Target, the Integrase from Clostridium (possibly one domain of it): MPIVIGKEKDDDDRLYVTFNYTHDRVERIKRIEGHKWNAIKKHWSIPNNREAIDKIVLTFYDEEVMLDASLI
Starting binder, a nanobody numbered sequentially along the chain: QVQLVESGGGLVQAGGSLRLSCAASGRGFGLLATGWFRQAPGKEREFVAAIIWVPGRDYYADSVKGRFTISRDNAKNTVYLQMNSLKPEDTAVYYCAATNRTSRRGGKEQKYNYWGQGTQVTVSS

The predicted pose of the binder on its target:
């Protein structure tokens, strides 16, 4: 199951990041500067910029990363 | 919403060169991985080359390594395929394709969500 990045619906400055849970994936998302857990929507978020997206791809180097249609 | 248009195809002698362009509409193009596929008459479409948005990640089919180079100009929303030392077996319709996902290998056609209409490349002996 890929790591999915998309736009936060109600916050233009954030991207959501979703994945099926593993301990390793959670440890890796915590390496992204500006990561936050959104307890209401039950997903992770990161800053909405190209640098954060690149860091996800680099940090999850052995996994598939998918960009949601909301980003394109 | 992303639309891809190939150009640069044509007729060329063996040993010659061509540069294909894939121009994209849409602001998100710089976030997409982009690849080239080709299809010769009577054959299945095959992978040629791919470039992802993360620097240093470009991939080639073995049959074109050392002869073809994929590159990107993000300011123009354009991906290029420089084809050198062309052979008659390179004759095909070349398709530009893009995907919203990274791939450990750029060659899996089913990962690509956006496709151009193709441009004919004919290499004469």
């Amino acid at each position: 199951m890929p790591i999915v990045i998309g736009k936060e619906k109600d916050d233009d400055d954030r991207l959501y990041v979703t994945f099926n849970y593993t301990h390793d994936r959670v440890e890796r998302i915590k390496r992204i500067e500006g990561h936050k857990w959104n307890a209401i929507k039950k997903h992770w978020s990161i800053p909405n910029n190209r640098e954060a997206i690149d860091k996800i791809v680099l940090t999850f180097y052995d996994e598939e990363v998918m960009l949601d249609a909301s980003l394109i | 919403q992303v639309q891809l248009v190939e150009s640069g195809g044509g007729l060329v002698q063996a040993g010659g060169s061509l540069r294909l362009s894939c121009a994209a509409s849409g602001r998100g193009f710089g976030l997409l991985a982009t690849g080239w596929f080709r299809q010769a008459p009577g054959k299945e479409r095959e992978f040629v080359a791919a470039i992802i948005w993360v620097p240093g990640r470009d991939y080639y089919a073995d049959s074109v390594k050392g002869r073809f180079t994929i590159s990107r100009d993000n300011a123009k929303n354009t991906v290029y395929l420089q084809m050198n030392s062309l052979k008659p077996e390179d004759t095909a319709v070349y398709y530009c394709a893009a995907t919203n996902r990274t791939s450990r290998r750029g060659g899996k056609e089913q990962k690509y969500n956006y496709w151009g209409q193709g441009t004919q490349v004919t290499v004469s002996s």

Everything reported here, structures and outcomes alike, is computed by a model that scores the interface; nothing has been measured.

## Mutant 1: L32Y and R101P

L32Y with R101P: a far worse binder, by prediction. In the starting design, the binder's L32 (CDR1) rests against the target's I72, and R101 (CDR3) forms a salt bridge with E64 while touching M66. The model finds no settled placement for Y32 or P101. Proline has no charge to offer E64, which probably contributes, though the two substitutions are not separated. The starting design remains the running best.

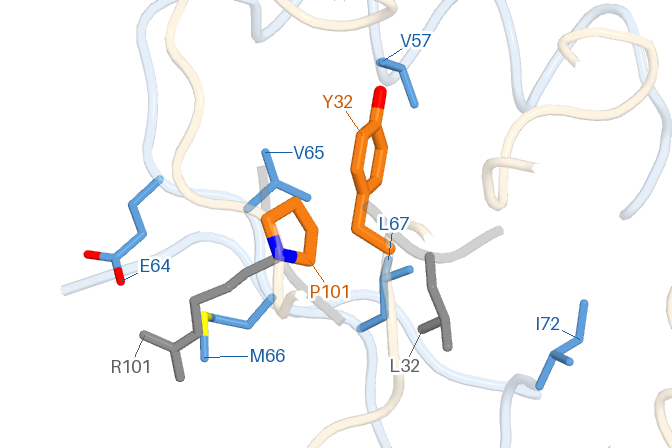
The binder substitutions L32Y and R101P near target residues V57, E64, V65, M66, L67 and I72, with old side chains in gray, new ones in orange and the target in blue. Here and below, any dashes link polar atoms that lie close in one sampled model; only those that persist from model to model count as bonds in the text.

## Mutant 2: N100R and R104Y

In this nanobody, N100R together with R104Y is predicted to reduce binding severely. N100 (CDR3) hydrogen-bonds to the target's L67 twice, through its own backbone and through its side chain, each time to L67's backbone. It also lies against L67 and I72. R104 only grazes D62. The mutant's pose is too uncertain to read contacts from. Arginine is larger and charged, so it probably cannot stand in for the compact amide of N100. The running best is unchanged.

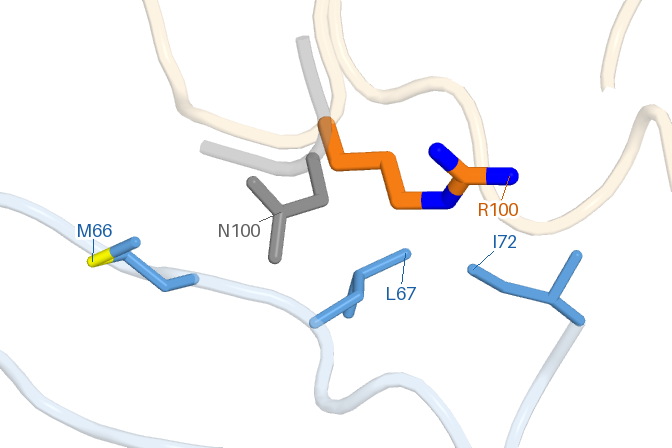
The binder substitution N100R beside target residues M66, L67 and I72.

## Mutant 3: K111L and N113I

Predicted binding to the target, given K111L and N113I, rises by a large margin. Both positions are in CDR3. K111 forms a salt bridge with E64 in the starting design, and L111 has no steady target contact. N113 touches nothing consistently, whereas I113 settles on I72. Elsewhere, L32 now reaches V57 and V65, and the backbone of L31 hydrogen-bonds to R50. An apolar side chain suits I72, which may be part of the gain, but the pair is untested singly. Both substitutions enter the running best.

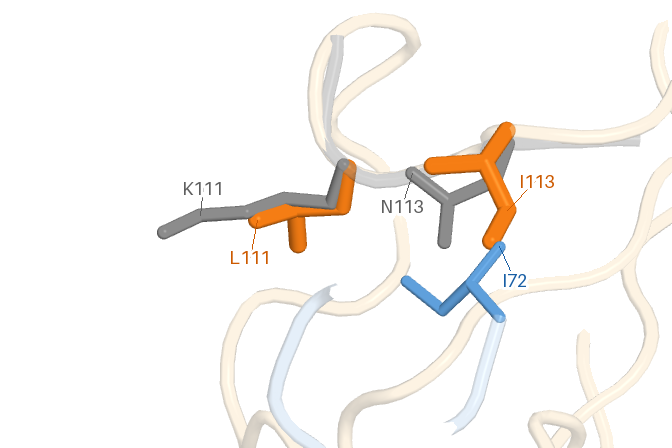
The binder substitutions N113I and K111L near target residue I72, with the old binder laid onto the new pose.

## Mutant 4: R101M and T102I

Probably, R101M and T102I leave the nanobody binding the target less tightly. M101 still meets M66 but loses the salt bridge and all contact with E64. I102 keeps its packing on V57 and its backbone hydrogen bond to V65, but not the bond that the threonine side chain made to V65's backbone. Methionine is uncharged, so the loss of E64 is a plausible cost, though T102I may share the blame. The running best stands.

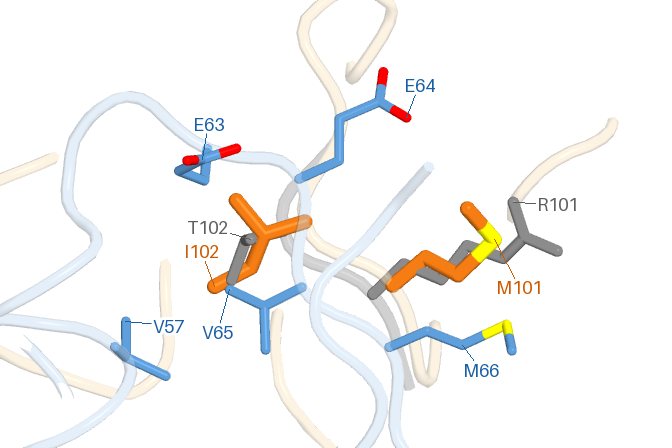
The binder substitutions T102I and R101M near target residues V57, E63, E64, V65 and M66.

## Mutant 5: L32D and Y114F

The predicted affinity conferred by L32D and Y114F trails that of the running best by a wide margin. L32 sits among the target's V57, V65 and L67, and Y114 (CDR3) lies on I72. Neither replacement has a reliable modelled position. A negative charge is a poor match for three aliphatic side chains, so L32D is the likelier problem, although Y114F was not tried without it. The running best is retained.

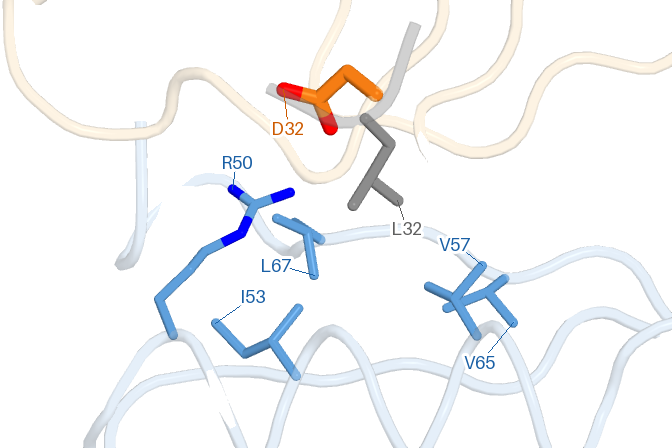
The binder substitution L32D near target residues R50, I53, V57, V65 and L67, laid onto the earlier design's pose.

## Mutant 6: F29Y and L31P

F29Y and L31P, applied to this nanobody, are predicted to yield a looser binder of the target. In CDR1, F29 barely meets R50 and L71. Y29 makes far more contacts: hydrogen bonds around N48 and N49, another to L71 through its backbone, and packing on N49, R50, I53 and L71. P31, however, loses the backbone hydrogen bond to R50. Proline's backbone has less hydrogen-bonding capacity, which may outweigh the gains at position 29. The running best does not change.

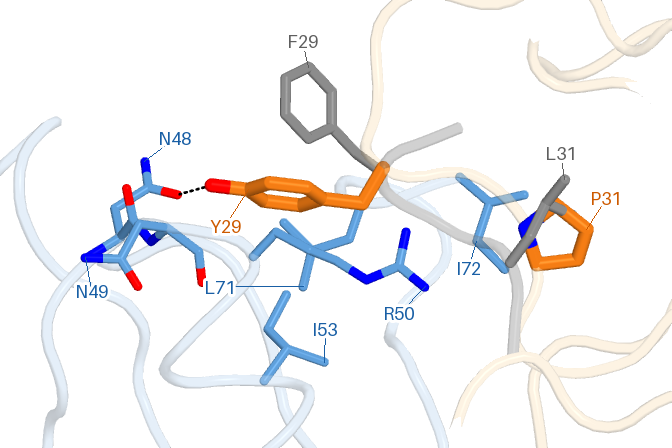
The binder substitutions F29Y and L31P near target residues N48, N49, R50, I53, L71 and I72.

## Mutant 7: R101E and I113T

R101E with I113T: a far worse binder, by prediction. R101 pairs with E64 and touches M66, while I113 covers I72. The model places neither E101 nor T113 with confidence. Glutamate would set a negative charge against the target's own E64, a likely source of repulsion, while threonine is more polar than the isoleucine it replaces. How much each contributes is unknown. The running best carries on as before.

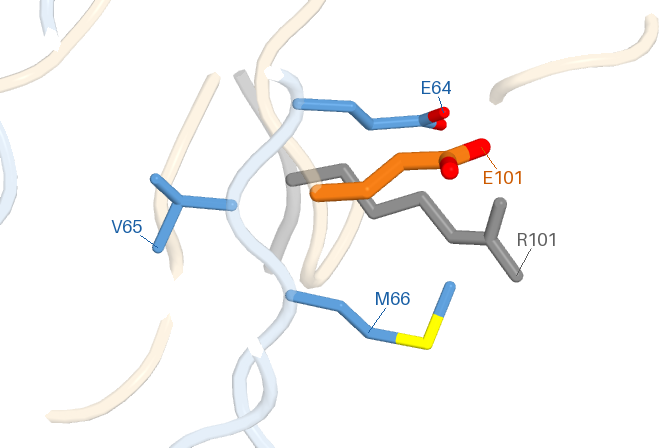
The binder substitution R101E near target residues E64, V65 and M66.

## Mutant 8: A33G and T102A

In this nanobody, A33G together with T102A is predicted to boost binding. Position 33 (CDR1) has no steady target contact before or after. A102 gives up the packing on V57 and the side-chain hydrogen bond to V65, keeping only the backbone bond to V65. Meanwhile F29 gains contact with N49, R50 and I53. The smaller side chains may let the loops settle differently, but the contacts do not show which substitution matters. Both join the running best.

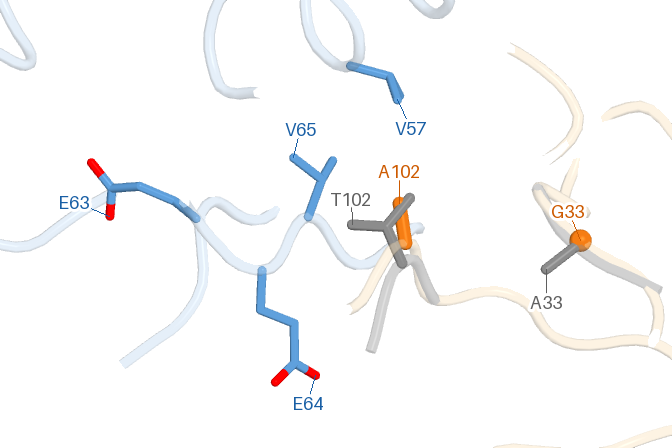
The binder substitutions T102A and A33G near target residues V57, E63, E64 and V65.

## Mutant 9: L31M and Y114R

Predicted binding to the target, given L31M and Y114R, stays about level. M31 keeps the backbone hydrogen bond to R50, as might be expected when only the side chain changes. R114 merely brushes I72, where Y114 had packed, and F29 no longer touches L71. The model shows little net cost for these losses. The running best is kept.

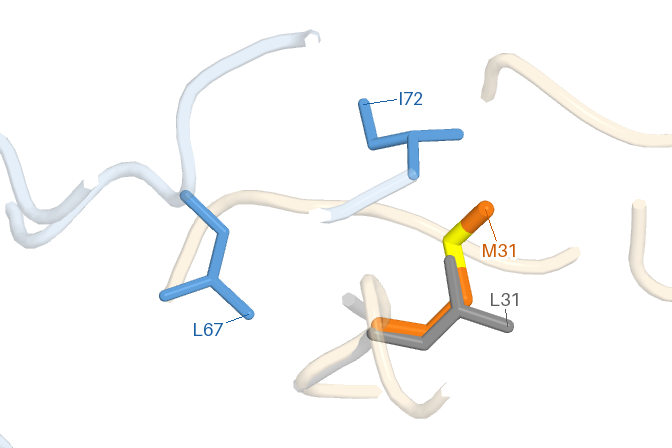
The binder substitution L31M near target residues L67 and I72.

## Mutant 10: N100T and A102R

Probably, N100T and A102R leave the nanobody binding the target far less tightly. N100 again supplies two hydrogen bonds to L67's backbone and lies on I72, and A102 bonds to V65 through its backbone. Neither new residue takes up a dependable position. Threonine is polar but lacks asparagine's amide, and arginine is much bulkier than alanine; either could disturb this stretch. The running best is not replaced.

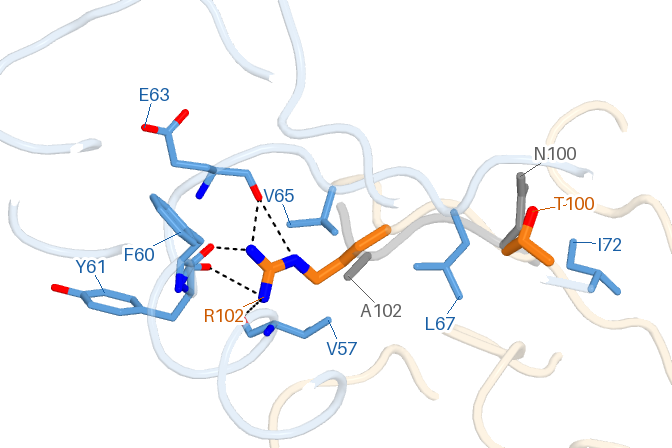
The binder substitutions A102R and N100T near target residues V57, F60, Y61, E63, V65, L67 and I72.

## Mutant 11: F29Q and L31E

The predicted affinity conferred by F29Q and L31E trails that of the running best. F29 now packs on N49, R50, I53 and L71; Q29 retains only I53. The backbone hydrogen bonds from positions 29 and 31 to R50 both survive. Glutamine is polar and not aromatic, so lost packing is the likely cost, with any effect of L31E unresolved. The running best holds.

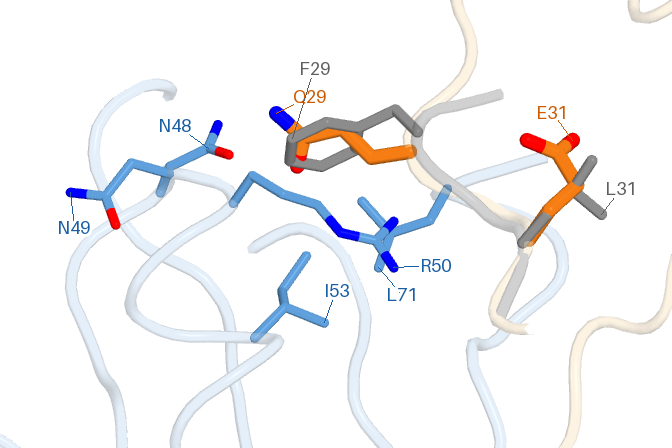
The binder substitutions F29Q and L31E near target residues N48, N49, R50, I53 and L71.

## Mutant 12: P55L and R101I

P55L and R101I, applied to this nanobody, are predicted to yield a binder roughly equivalent to the running best. L55 (CDR2) extends its contact from L58 to V57 and Y61. I101 loses the salt bridge but still lies against E64 and M66, and S103 gains a hydrogen bond to E64. Added apolar contact may offset the lost charge pairing. The running best is left as it is.

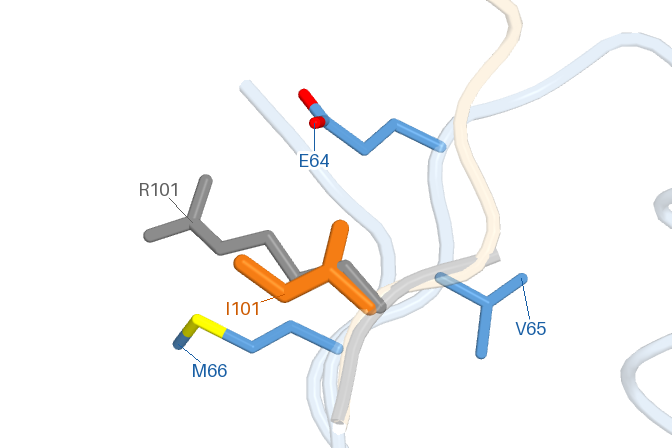
The binder substitution R101I near target residues E64, V65 and M66.

## Mutant 13: L32I and R101I

L32I with R101I: a worse binder, by prediction. I32 touches V57 but no longer V65 or L67. I101 behaves as in mutant 12, trading the salt bridge for packing on E64 and M66. Since R101I was nearly neutral there beside P55L, L32I is the probable cause here: isoleucine is equally apolar but differently shaped, and it covers less of the target. The running best persists.

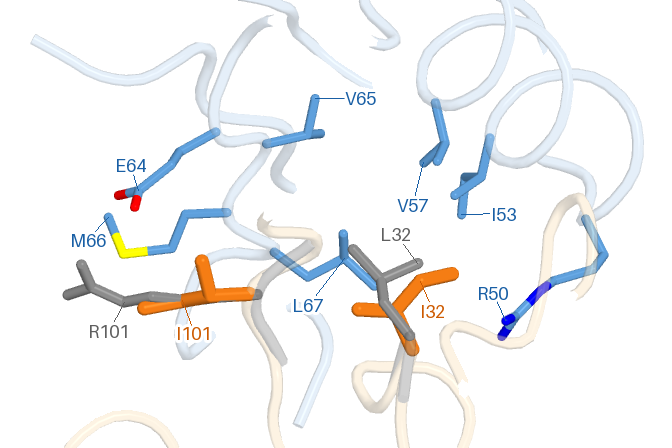
The binder substitutions L32I and R101I near target residues R50, I53, V57, E64, V65, M66 and L67.

## Mutant 14: F29V and S103D

In this nanobody, F29V together with S103D is predicted to reduce binding severely. V29 loses every steady contact that F29 had, including the backbone hydrogen bond to R50. D103 (CDR3) still touches E64, but now with like charges close together. A smaller side chain in one place and repulsion in the other both plausibly hurt. The running best remains in place.

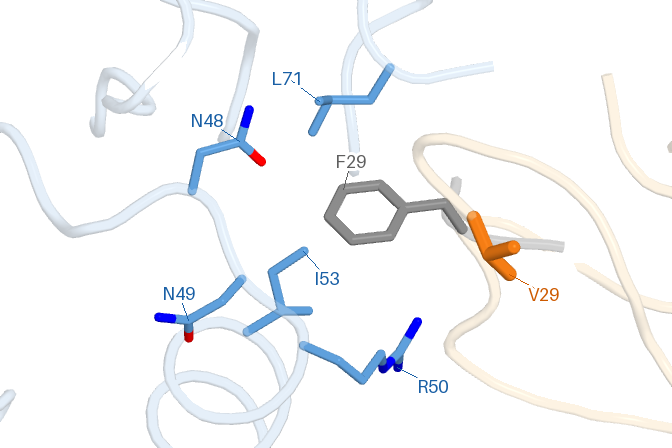
The binder substitution F29V near target residues N48, N49, R50, I53 and L71.

## Mutant 15: N100D and R101K

Predicted binding to the target, given N100D and R101K, drops sharply. The model gives no trustworthy position for either residue. K101 keeps a positive charge that could in principle face E64, so N100D looks the more suspect: aspartate is close to asparagine in size but brings a negative charge in place of a neutral amide. The running best is untouched.

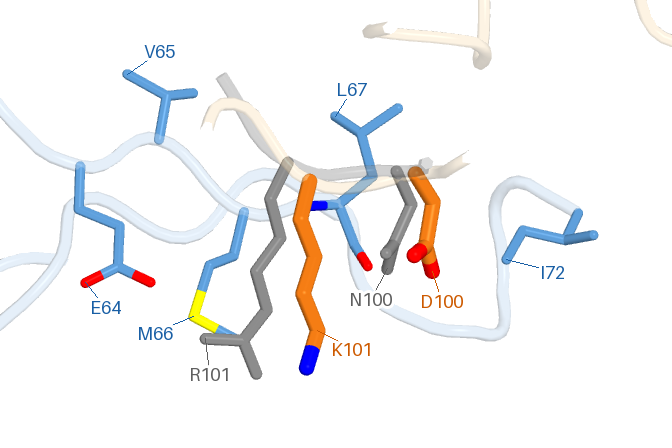
The binder substitutions N100D and R101K near target residues E64, V65, M66, L67 and I72.

## Mutant 16: N100Y and R104T

Probably, N100Y and R104T leave the nanobody binding the target far less tightly. R104 makes only marginal contact with Y61 and D62, so little seems to be at stake there. N100 holds L67's backbone and I72, and Y100 has no clear modelled place. Tyrosine is much larger and lacks the amide, a likely reason for the drop. The running best goes forward unaltered.

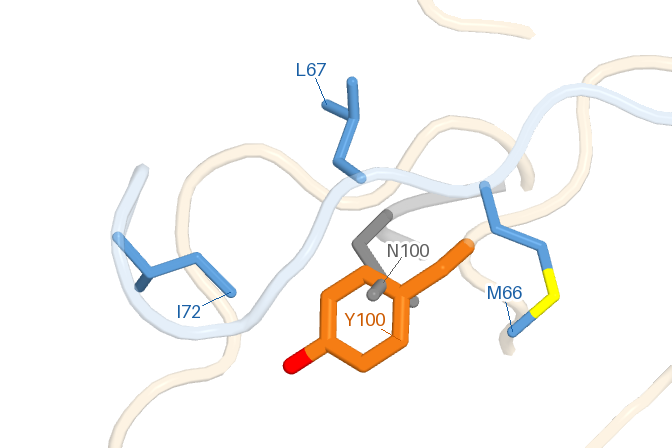
The binder substitution N100Y near target residues M66, L67 and I72.

## Mutant 17: G28I and R101W

The predicted affinity conferred by G28I and R101W exceeds that of the running best. I28 (CDR1) only skims R50, as G28 did. W101 gives up the salt bridge with E64 but packs on P2, E64 and M66, and S103 now hydrogen-bonds to E64. The broad aromatic surface of tryptophan probably compensates for the lost charge, though G28I is not tested apart. Both substitutions are carried forward.

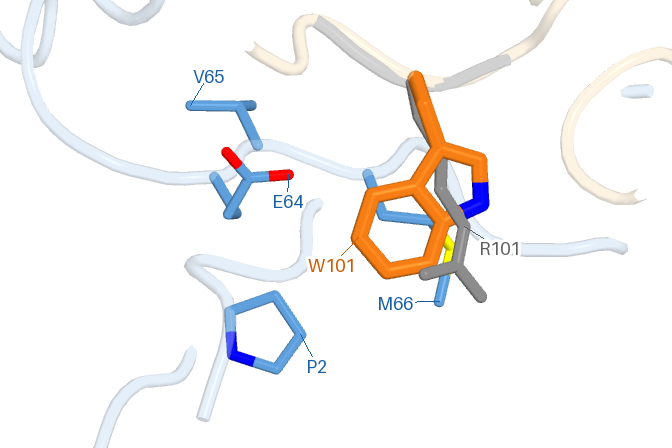
The binder substitution R101W near target residues P2, E64, V65 and M66.

## Mutant 18: F29N and I113Y

F29N and I113Y, applied to this nanobody, are predicted to yield a looser binder of the target. N29 keeps the backbone hydrogen bond to R50 but none of the packing on N49, R50, I53 and L71. Y113 still rests on I72. The small, polar asparagine is therefore the likelier weakness. The running best is maintained.

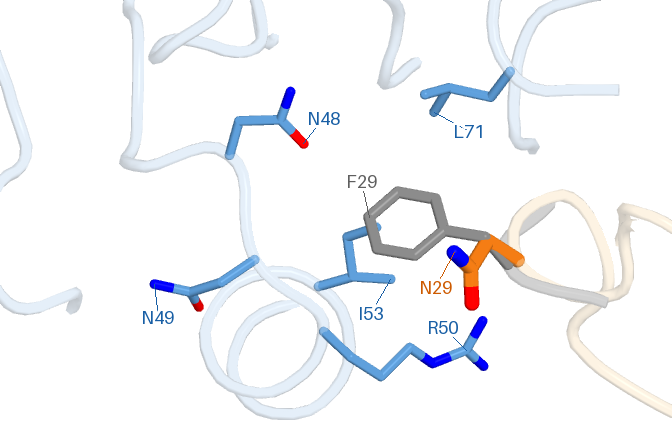
The binder substitution F29N near target residues N48, N49, R50, I53 and L71.

## Mutant 19: L31I and S103T

L31I with S103T: about the same binding, by prediction. I31 keeps the backbone hydrogen bond to R50. T103 retains the hydrogen bond to E64 and adds packing on it, while R104 loses its own backbone bond to E64. Both replacements are chemically similar to the originals, which fits the small effect. The running best is not displaced.

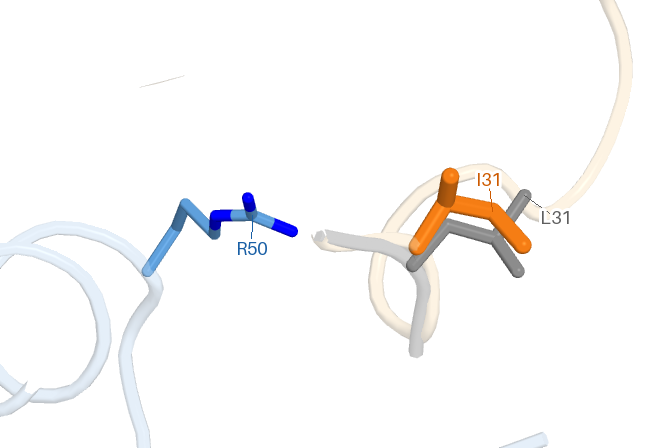
The binder substitution L31I near target residue R50.

## Best design and what the target wants

The best design overall is mutant 17, predicted to bind far better than the starting nanobody. It carries G28I, A33G, R101W, T102A, K111L and N113I.

Final binder: QVQLVESGGGLVQAGGSLRLSCAASGRIFGLLGTGWFRQAPGKEREFVAAIIWVPGRDYYADSVKGRFTISRDNAKNTVYLQMNSLKPEDTAVYYCAATNWASRRGGKEQLYIYWGQGTQVTVSS

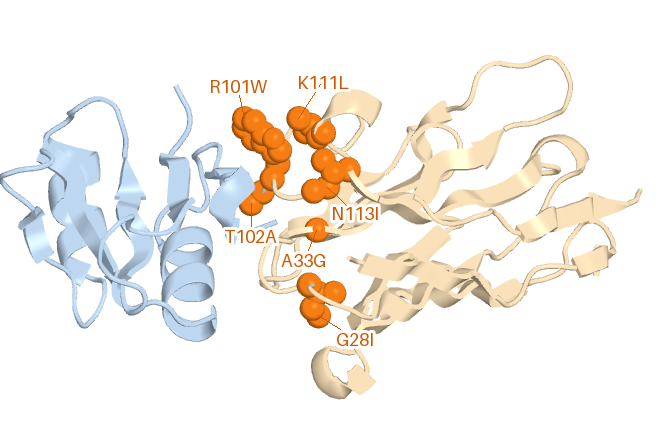
The whole final complex, with the target in pale blue, the binder in pale orange and the side chains that differ from the start as orange spheres.

The predictions favor a binder that covers the target's apolar patch (V57, V65, L67, I72) and hydrogen-bonds to the backbones of V65 and L67. Position 100 is the most demanding: asparagine is favored, and all four replacements, R, T, D and Y, come out far worse, though always with a partner substitution. Position 32 favors leucine over Y, D or I. Position 29 favors phenylalanine; Y, Q, V and N all accompany losses, even where tyrosine adds contacts.

Near E64, position 101 accepts arginine or, in the best design, a broad tryptophan, while isoleucine is tolerated in one pairing. Acidic residues at 101 or 103 are best avoided, since E64 is itself negative. Position 102 seems to favor a small alanine, and position 113 an apolar isoleucine facing I72. Position 31 mainly supplies a backbone hydrogen bond to R50, so M or I passes, but proline is a risk. Because every mutant pairs two substitutions, the credit given to any single residue remains tentative.